Designing an antibody Fv against Avd

This site on Avd, a diversity-generating retroelement protein from Chloroflexota, poses a mixed chemical problem. Its helices expose alanines and other nonpolar side chains among many charged ones, and a binder has to cover the former without stranding the latter away from water.

Target sequence: MQESPIFTRTYDLLRWLLAATRKFPREQRFVLAARVQDAAFDVQAAITAAAQDRSHTAEHLVAADVALALLRKHLLLCHDMALLSADQYRHASELTAEVGRLLGTWRKRAGGES

Starting Fv: VH: QVQLQESGPGLVKPSQTLSLTCSFSGFFRLIPSLATGWIRQPSGKGLEWLAHINRDDEKSYNPSLKSRLTISKDTSKNQVSLKITSVTAADTAVYFCARIDKRVLIILSWGQGTLVTVSS VL: DIQMTQSTSSLSASVGDRVTITCRASQSIKGDLNWYQQKPGKAVKLLIYWASNLLSGVPSRFSGSGSGTDYTLTISSLQQEDFATYFCQQGYSISITFGQGTKLEIK

Predicted starting complex, target first:
């Protein structure tokens, strides 16, 4: 099964987030780290469903968009609470932005603008 | 392209129970925060949220209609059903199935809608 | 329940016009305001969530703004495909409520 770039970039995002959030203080691992991880896995689940469930691709891509936006909000909070350094937050932002660009392109195709 | 699919009776007599069913993809269950729910639009009027239910059987109802509403799911069939008891002409509307992210209360997608007319 | 009011029920406009649709909440909803587009024969579609977040793939001529109780949807240069009914919806309260809708008609 060939992977398009969005799956590779989402996988890279997940790997990075799991490593970064594993280093959070213990109390935050069960709260904010979990919320970051859940939102990131929801992005992956939604784009996977969009590829596999072709009759509902557009609906799954909306779910991916909202999950990615929620992830960005949680990452901002992680930065504001000094759980991510400025460099880490910039890197996370670059990763989510790349996924977002690919998602936007896919969503335009799936939205049936013909 | 297949969407959320509403199924309903078309015509219901006053005082009877209106039953609606929404069929959806099993892939929608991959995301725990997603709920399936119902929104209606009476002719020439705005939209009114009725109820939603998520994967964990957490239910929410419009408080003004709660005494008349029952939402349920059948996980094996990927279906969500709504019942409205004691219907009147005021319940005449297009009924939409909807996918709702319950964490943020954003409606992600809507079905095409099914018209239900309450008339003797 | 939080009442959502769209004071204008119908607007007439021409292709190329800038259009603004307003929505007011009966209490602060802290930016938890979403916009939807309804066209005859088509599924209702999400355009904007959290007042100003444009859903990926929605044309950039759509924008949203507002805070507290007052929110707006703006179409900067109206296109033929934008003639539709637009609804606001608050997601602040578990009891979801909608504005009455604003129908955008061709002049």
């Amino acid at each position: 099964m060939q992977e398009s770039p969005i799956f590779t970039r989402t996988y890279d995002l997940l790997r990075w987030l799991l490593a970064a959030t594993r280093k959070f203080p213990r109390e935050q691992r069960f709260v904010l780290a979990a919320r970051v991880q859940d939102a990131a896995f929801d992005v992956q689940a939604a784009i996977t469903a969009a590829a596999q469930d072709r009759s509902h691709t557009a609906e799954h891509l909306v779910a991916a968009d909202v999950a990615l936006a929620l992830l960005r909000k949680h990452l901002l909070l992680c930065h504001d609470m000094a759980l991510l350094s400025a460099d880490q937050y910039r890197h996370a932002s670059e990763l989510t932005a790349e996924v977002g660009r690919l998602l936007g392109t896919w969503r335009k195709r799936a939205g049936g603008e013909s | 392209q297949v969407q959320l699919q509403e199924s309903g009776p078309g015509l219901v007599k006053p005082s009877q129970t209106l039953s609606l069913t929404c069929s959806f993809s099993g892939f929608f269950r991959l995301i725990p925060s997603l709920a399936t729910g119902w929104i209606r639009q009476p002719s020439g009027k705005g939209l009114e949220w009725l109820a939603h239910i998520n994967r964990d059987d957490e239910k929410s109802y419009n408080p003004s209609l709660k005494s008349r509403l029952t939402i349920s799911k059948d996980t094996s069939k990927n279906q969500v059903s709504l019942k409205i008891t004691s219907v009147t002409a005021a319940d005449t509307a297009v009924y939409f199935c909807a996918r709702i992210d319950k964490r943020v209360l954003i409606i992600l997608s809507w079905g095409q809608g099914t018209l239900v007319t309450v008339s003797s | 329940d939080i009442q959502m009011t769209q004071s204008t029920s119908s607007l007439s406009a021409s292709v190329g016009d800038r259009v603004t649709i307003t929505c007011r909440a009966s209490q602060s909803i802290k930016g938890d305001l979403n916009w939807y587009q309804q066209k005859p024969g088509k599924a209702v579609k999400l355009l904007i969530y959290w007042a100003s977040n444009l859903l990926s793939g929605v044309p950039s001529r759509f924008s949203g703004s507002g805070s507290g109780t007052d929110y707006t949807l703006t179409i900067s240069s109206l296109q033929q495909e934008d003639f539709a009914t637009y609804f606001c919806q608050q997601g602040y309260s578990i009891s979801i409520t909608f504005g009455q809708g604003t129908k955008l008609e061709i002049k």

Every structure here is a model, and every verdict on binding is computed from it rather than measured. HC and LC mark the binder's heavy and light chains, unprefixed residues are the target's, and numbering is sequential along each chain. The starting Fv is the first lead.

Variant 1. HC F28→N replaces a ring lying against H56, E59 and H60, and HC R103→P an arginine that pairs with D42 and touches L70. With these mutations, predicted binding appears greatly diminished. The model finds no reliable placement, plausibly because aromatic packing and a salt bridge go together.

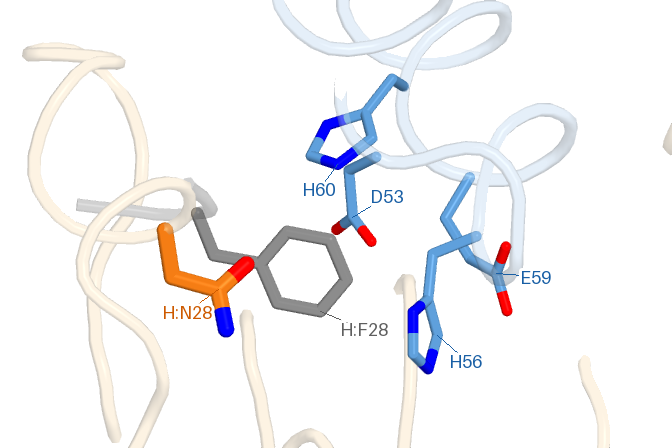
HC F28→N near D53, H56, E59 and H60, with the old side chain gray, the new one orange and target residues blue. Dashes in these pictures mark polar contacts in a single prediction; the description keeps to bonds found in a majority of the models.

Variant 2. HC S109→K alters a contact with E59, LC L55→K a leucine against V62, D65 and R107, and LC S56→Y a serine hydrogen-bonded to D65 and R107. The combination seems to hurt modelled binding. The Fv shifts: HC K109 bonds to H56, LC K55 pairs with E59, and LC Y56 lies against A58, R107, K108 and A110. These gains probably cannot repay the serine's lost hydrogen bonds and the withdrawal of HC L108 from A63 and V66.

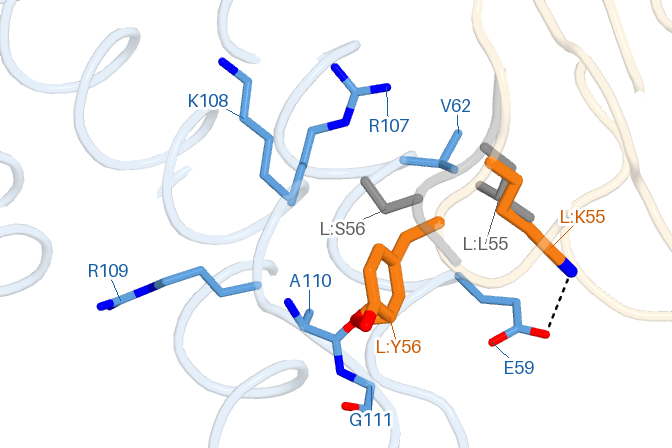
LC S56→Y and LC L55→K near E59, V62 and R107 through G111, with the old binder laid onto the new pose.

Variant 3. HC L30→P changes a residue grazing A45 and A49, HC P32→D one grazing D42, and HC D56→N one with no steady contact. Here predicted binding suffers badly, and no convincing pose emerges. Moving a proline may distort CDR-H1, and the new carboxylate may repel D42.

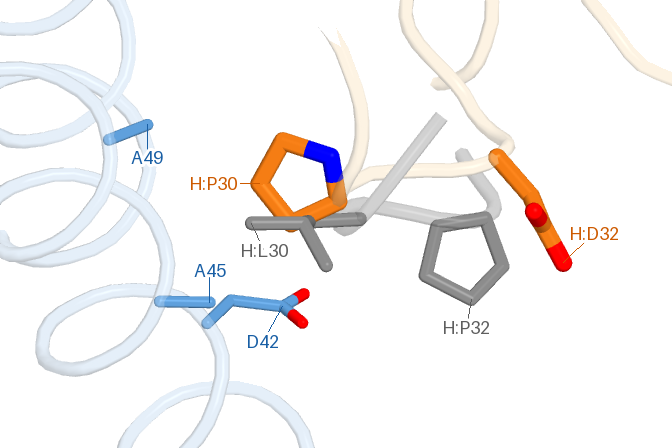
HC L30→P and HC P32→D near D42, A45 and A49.

Variant 4. HC I31→L reshapes a side chain resting on D42 and A46, while HC D101→N neutralizes one brushing V66. Introduced into this binder, the pair is predicted to be roughly neutral, and is not kept. HC L31 adds A45 and HC S33 gains a hydrogen bond to D42, apparently to little effect.

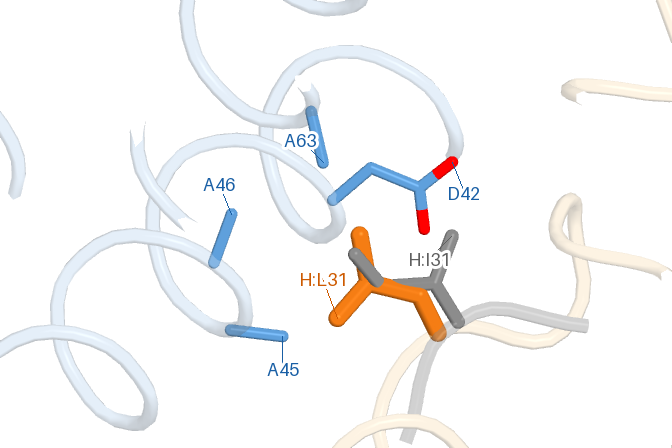
HC I31→L near D42, A45, A46 and A63.

Variant 5. HC L30→V shortens the leucine skimming A45 and A49, and LC W50→Y shrinks the ring covering A69, L70 and K73. The computed interaction suffers severely. With no dependable pose, contacts cannot say which mutation is responsible.

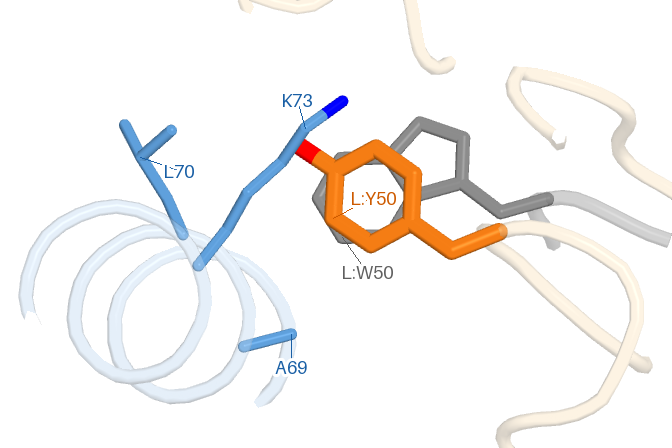
LC W50→Y near A69, L70 and K73.

Variant 6. LC W50→Y again replaces the ring on A69, L70 and K73, now with LC L55→N at the leucine touching V62, D65 and R107. Next to the current lead, this variant is predicted to bind about equally well, and is not kept. Both new residues make only glancing contact, but the Fv shifts and HC R103 reaches A63 and V66, perhaps compensating. Tyrosine is thus tolerable in some settings, which casts suspicion on HC L30→V in variant 5.

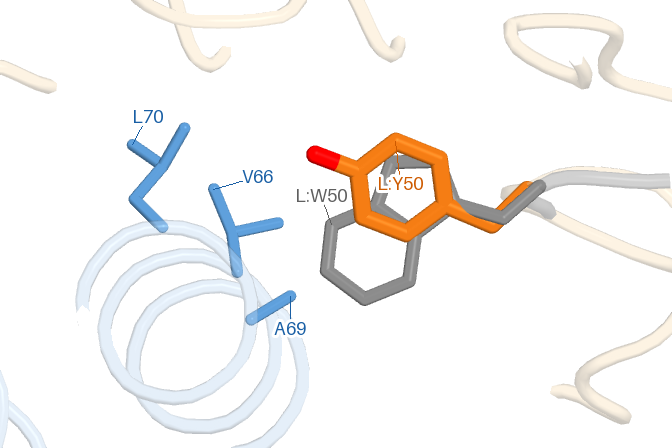
LC W50→Y near V66, A69 and L70, with the old binder laid onto the new pose.

Variant 7. HC P32→K replaces the proline grazing D42, and HC D101→N the aspartate brushing V66. In their presence, predicted binding appears enhanced, and this becomes the current lead. HC K32 forms a salt bridge with D38, and both its backbone and HC S33 hydrogen-bond to D42; HC N101 still only brushes V66. Lysine offers a positive charge and a backbone NH that proline lacks, a likely fit for these acids, though it is not tested alone.

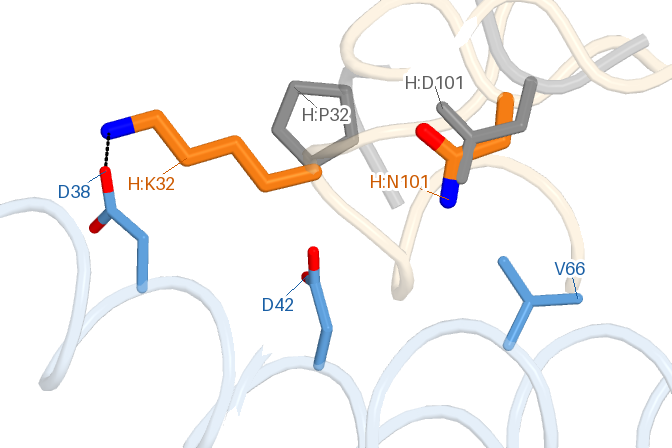
HC P32→K and HC D101→N near D38, D42 and V66.

Variant 8. HC F27→R removes a ring seated on A49, Q52 and D53, and HC I106→M alters a marginal contact with V66. As for binding, the prediction falls sharply, with no trustworthy pose. A flexible, charged arginine may be a poor substitute for the ring, even beside D53.

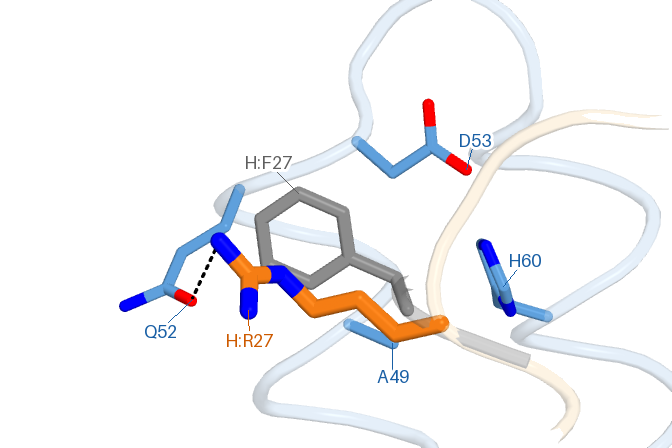
HC F27→R near A49, Q52, D53 and H60.

Variant 9. HC S109→H enlarges the serine against E59, and LC L55→W the leucine against V62, D65 and R107. Together they are a major setback for predicted binding. The model cannot place the Fv with confidence; the two rings may simply be too bulky.

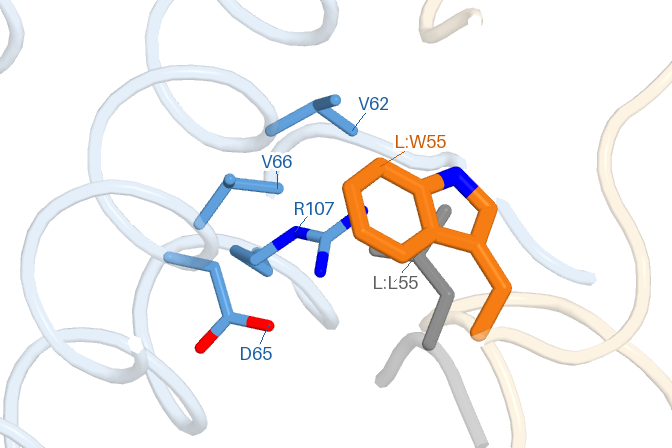
LC L55→W near V62, D65, V66 and R107.

Variant 10. HC L30→P replaces the leucine near A45 and A49, and HC R103→S an arginine that now rests only on L70. The modelled interaction suffers heavily, leaving no settled pose. Variant 3 shares this proline, so a disturbed CDR-H1 is plausible, though lost cover over L70 may contribute.

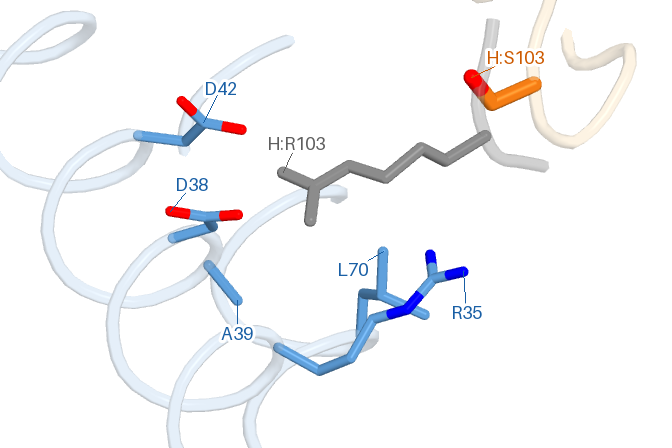
HC R103→S near R35, D38, A39, D42 and L70.

Variant 11. HC F27→H and LC W50→Q put more polar groups in place of the rings on A49, Q52 and D53 and on A69, L70 and K73, respectively. Beside the current lead, this variant is expected to bind far worse. HC H27 loses Q52 and LC Q50 keeps only K73, suggesting that too much packing is surrendered.

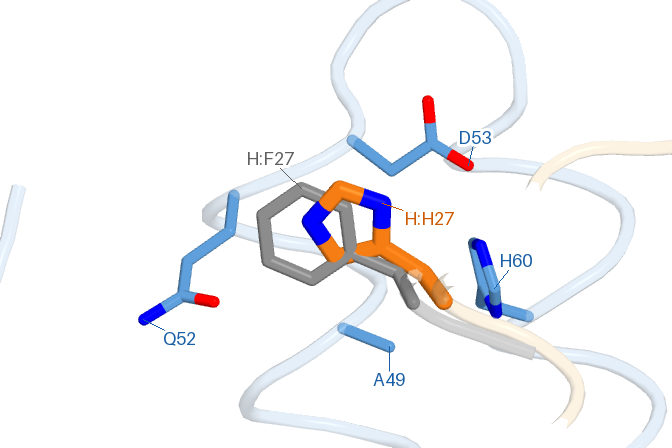
HC F27→H near A49, Q52, D53 and H60.

Variant 12. HC F27→P removes the aromatic on A49, Q52 and D53, and HC L108→T the leucine on V62, A63 and V66. Compared with the current lead, predicted binding is worse. HC P27 reaches only A49, while HC T108 keeps all three neighbors. Elsewhere HC F28 leaves H56 and E59 and LC Y49 loses a hydrogen bond to D65, so the cost probably spreads beyond the mutated sites.

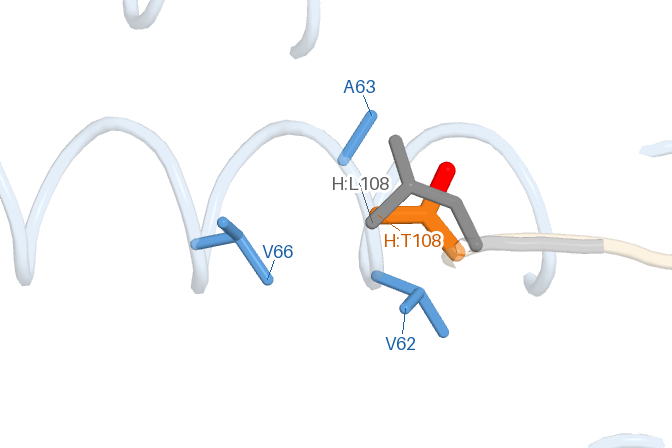
HC L108→T near V62, A63 and V66.

Variant 13. HC F27→Y adds a hydroxyl to the ring on A49, Q52 and D53, and HC R103→L replaces the arginine on L70. With both present, computed binding appears diminished. Both positions keep their partners, so contacts do not explain the drop.

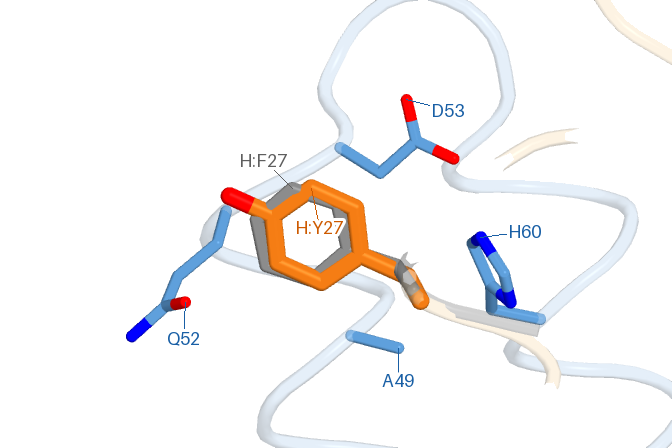
HC F27→Y near A49, Q52, D53 and H60.

Variant 14. HC I31→L changes the residue on D42, A45 and A46, HC L34→A one without steady contact, and HC R103→W the arginine on L70. The trio seems to help predicted binding and is carried into the current lead. HC L31 keeps the same neighbors, and HC W103 spans D38, D42 and L70, although HC F28 leaves H56 and E59. The broad indole is a plausible contributor, but no variant isolates it.

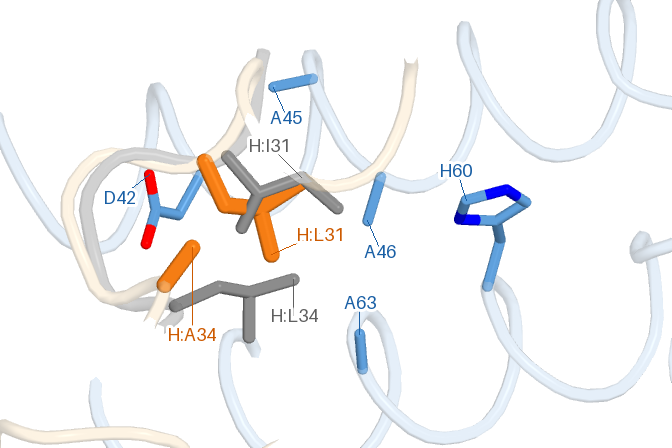
HC I31→L and HC L34→A near D42, A45, A46, H60 and A63.

Variant 15. HC R99→N shortens an arginine that touches E59 and hydrogen-bonds to H60, while LC N53→T changes a residue with no steady partner. On this pairing, modelled binding improves, giving a new current lead. Neither new residue holds the target, but HC Q3 gains two hydrogen bonds to E59, while bonds from HC V2 to H56 and LC S56 to D65 are lost. The benefit may be indirect, with E59 freed for a different partner.

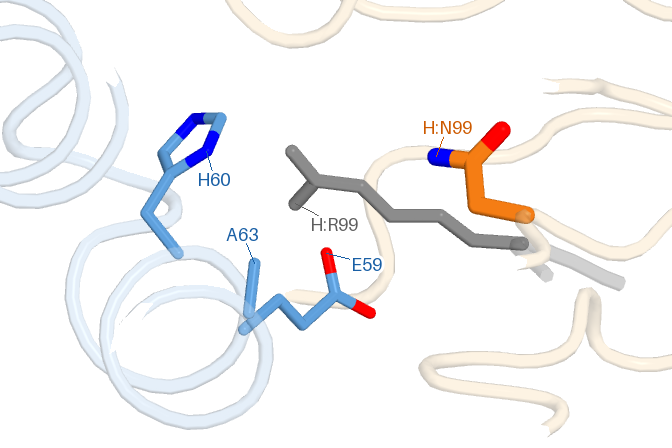
HC R99→N near E59, H60 and A63.

Variant 16. HC L30→V trims a leucine skimming A45 and T48, and HC W103→S removes the indole over D38, D42 and L70. In this binder, the pair is a setback for predicted binding. HC V30 has no steady contact, HC S103 scarcely reaches L70, and HC K32 loses its salt bridge to D38. Lost packing and lost charge pairing probably both count.

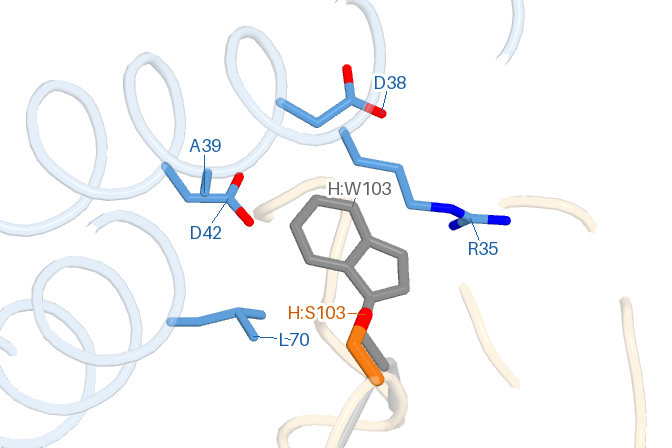
HC W103→S near R35, D38, A39, D42 and L70.

The best design overall is variant 15, predicted to bind far better than the start, with a confidently modelled interface. It carries HC I31→L, HC P32→K, HC L34→A, HC R99→N, HC D101→N, HC R103→W and LC N53→T.

Final Fv: VH: QVQLQESGPGLVKPSQTLSLTCSFSGFFRLLKSAATGWIRQPSGKGLEWLAHINRDDEKSYNPSLKSRLTISKDTSKNQVSLKITSVTAADTAVYFCANINKWVLIILSWGQGTLVTVSS VL: DIQMTQSTSSLSASVGDRVTITCRASQSIKGDLNWYQQKPGKAVKLLIYWASTLLSGVPSRFSGSGSGTDYTLTISSLQQEDFATYFCQQGYSISITFGQGTKLEIK

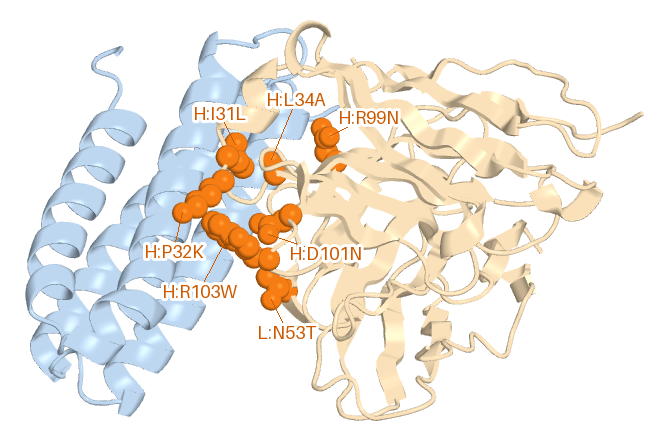
The final complex, with the target pale blue, the binder pale orange and side chains that differ from the start as orange spheres.

The predictions favor broad nonpolar cover for these helices: phenylalanine at HC 27 over A49, tryptophans at HC 103 and LC 50 around L70, and leucines at HC 31 over A45 and A46 and at HC 108 and LC 55 around V62. They also favor polar partners for the acids: lysine at HC 32 for D38, its backbone and HC S33 for D42, HC Q3 for E59, and LC Y49 and LC S56 for D65.

Because the mutations come in groups, the cautions are tentative. The models disfavor replacing HC F27, even with tyrosine, putting proline or serine at HC 103, and adding bulk at HC 109 and LC 55 together. They also disfavor proline or valine at HC 30, where a leucine that hardly meets the target may still shape the loop that does.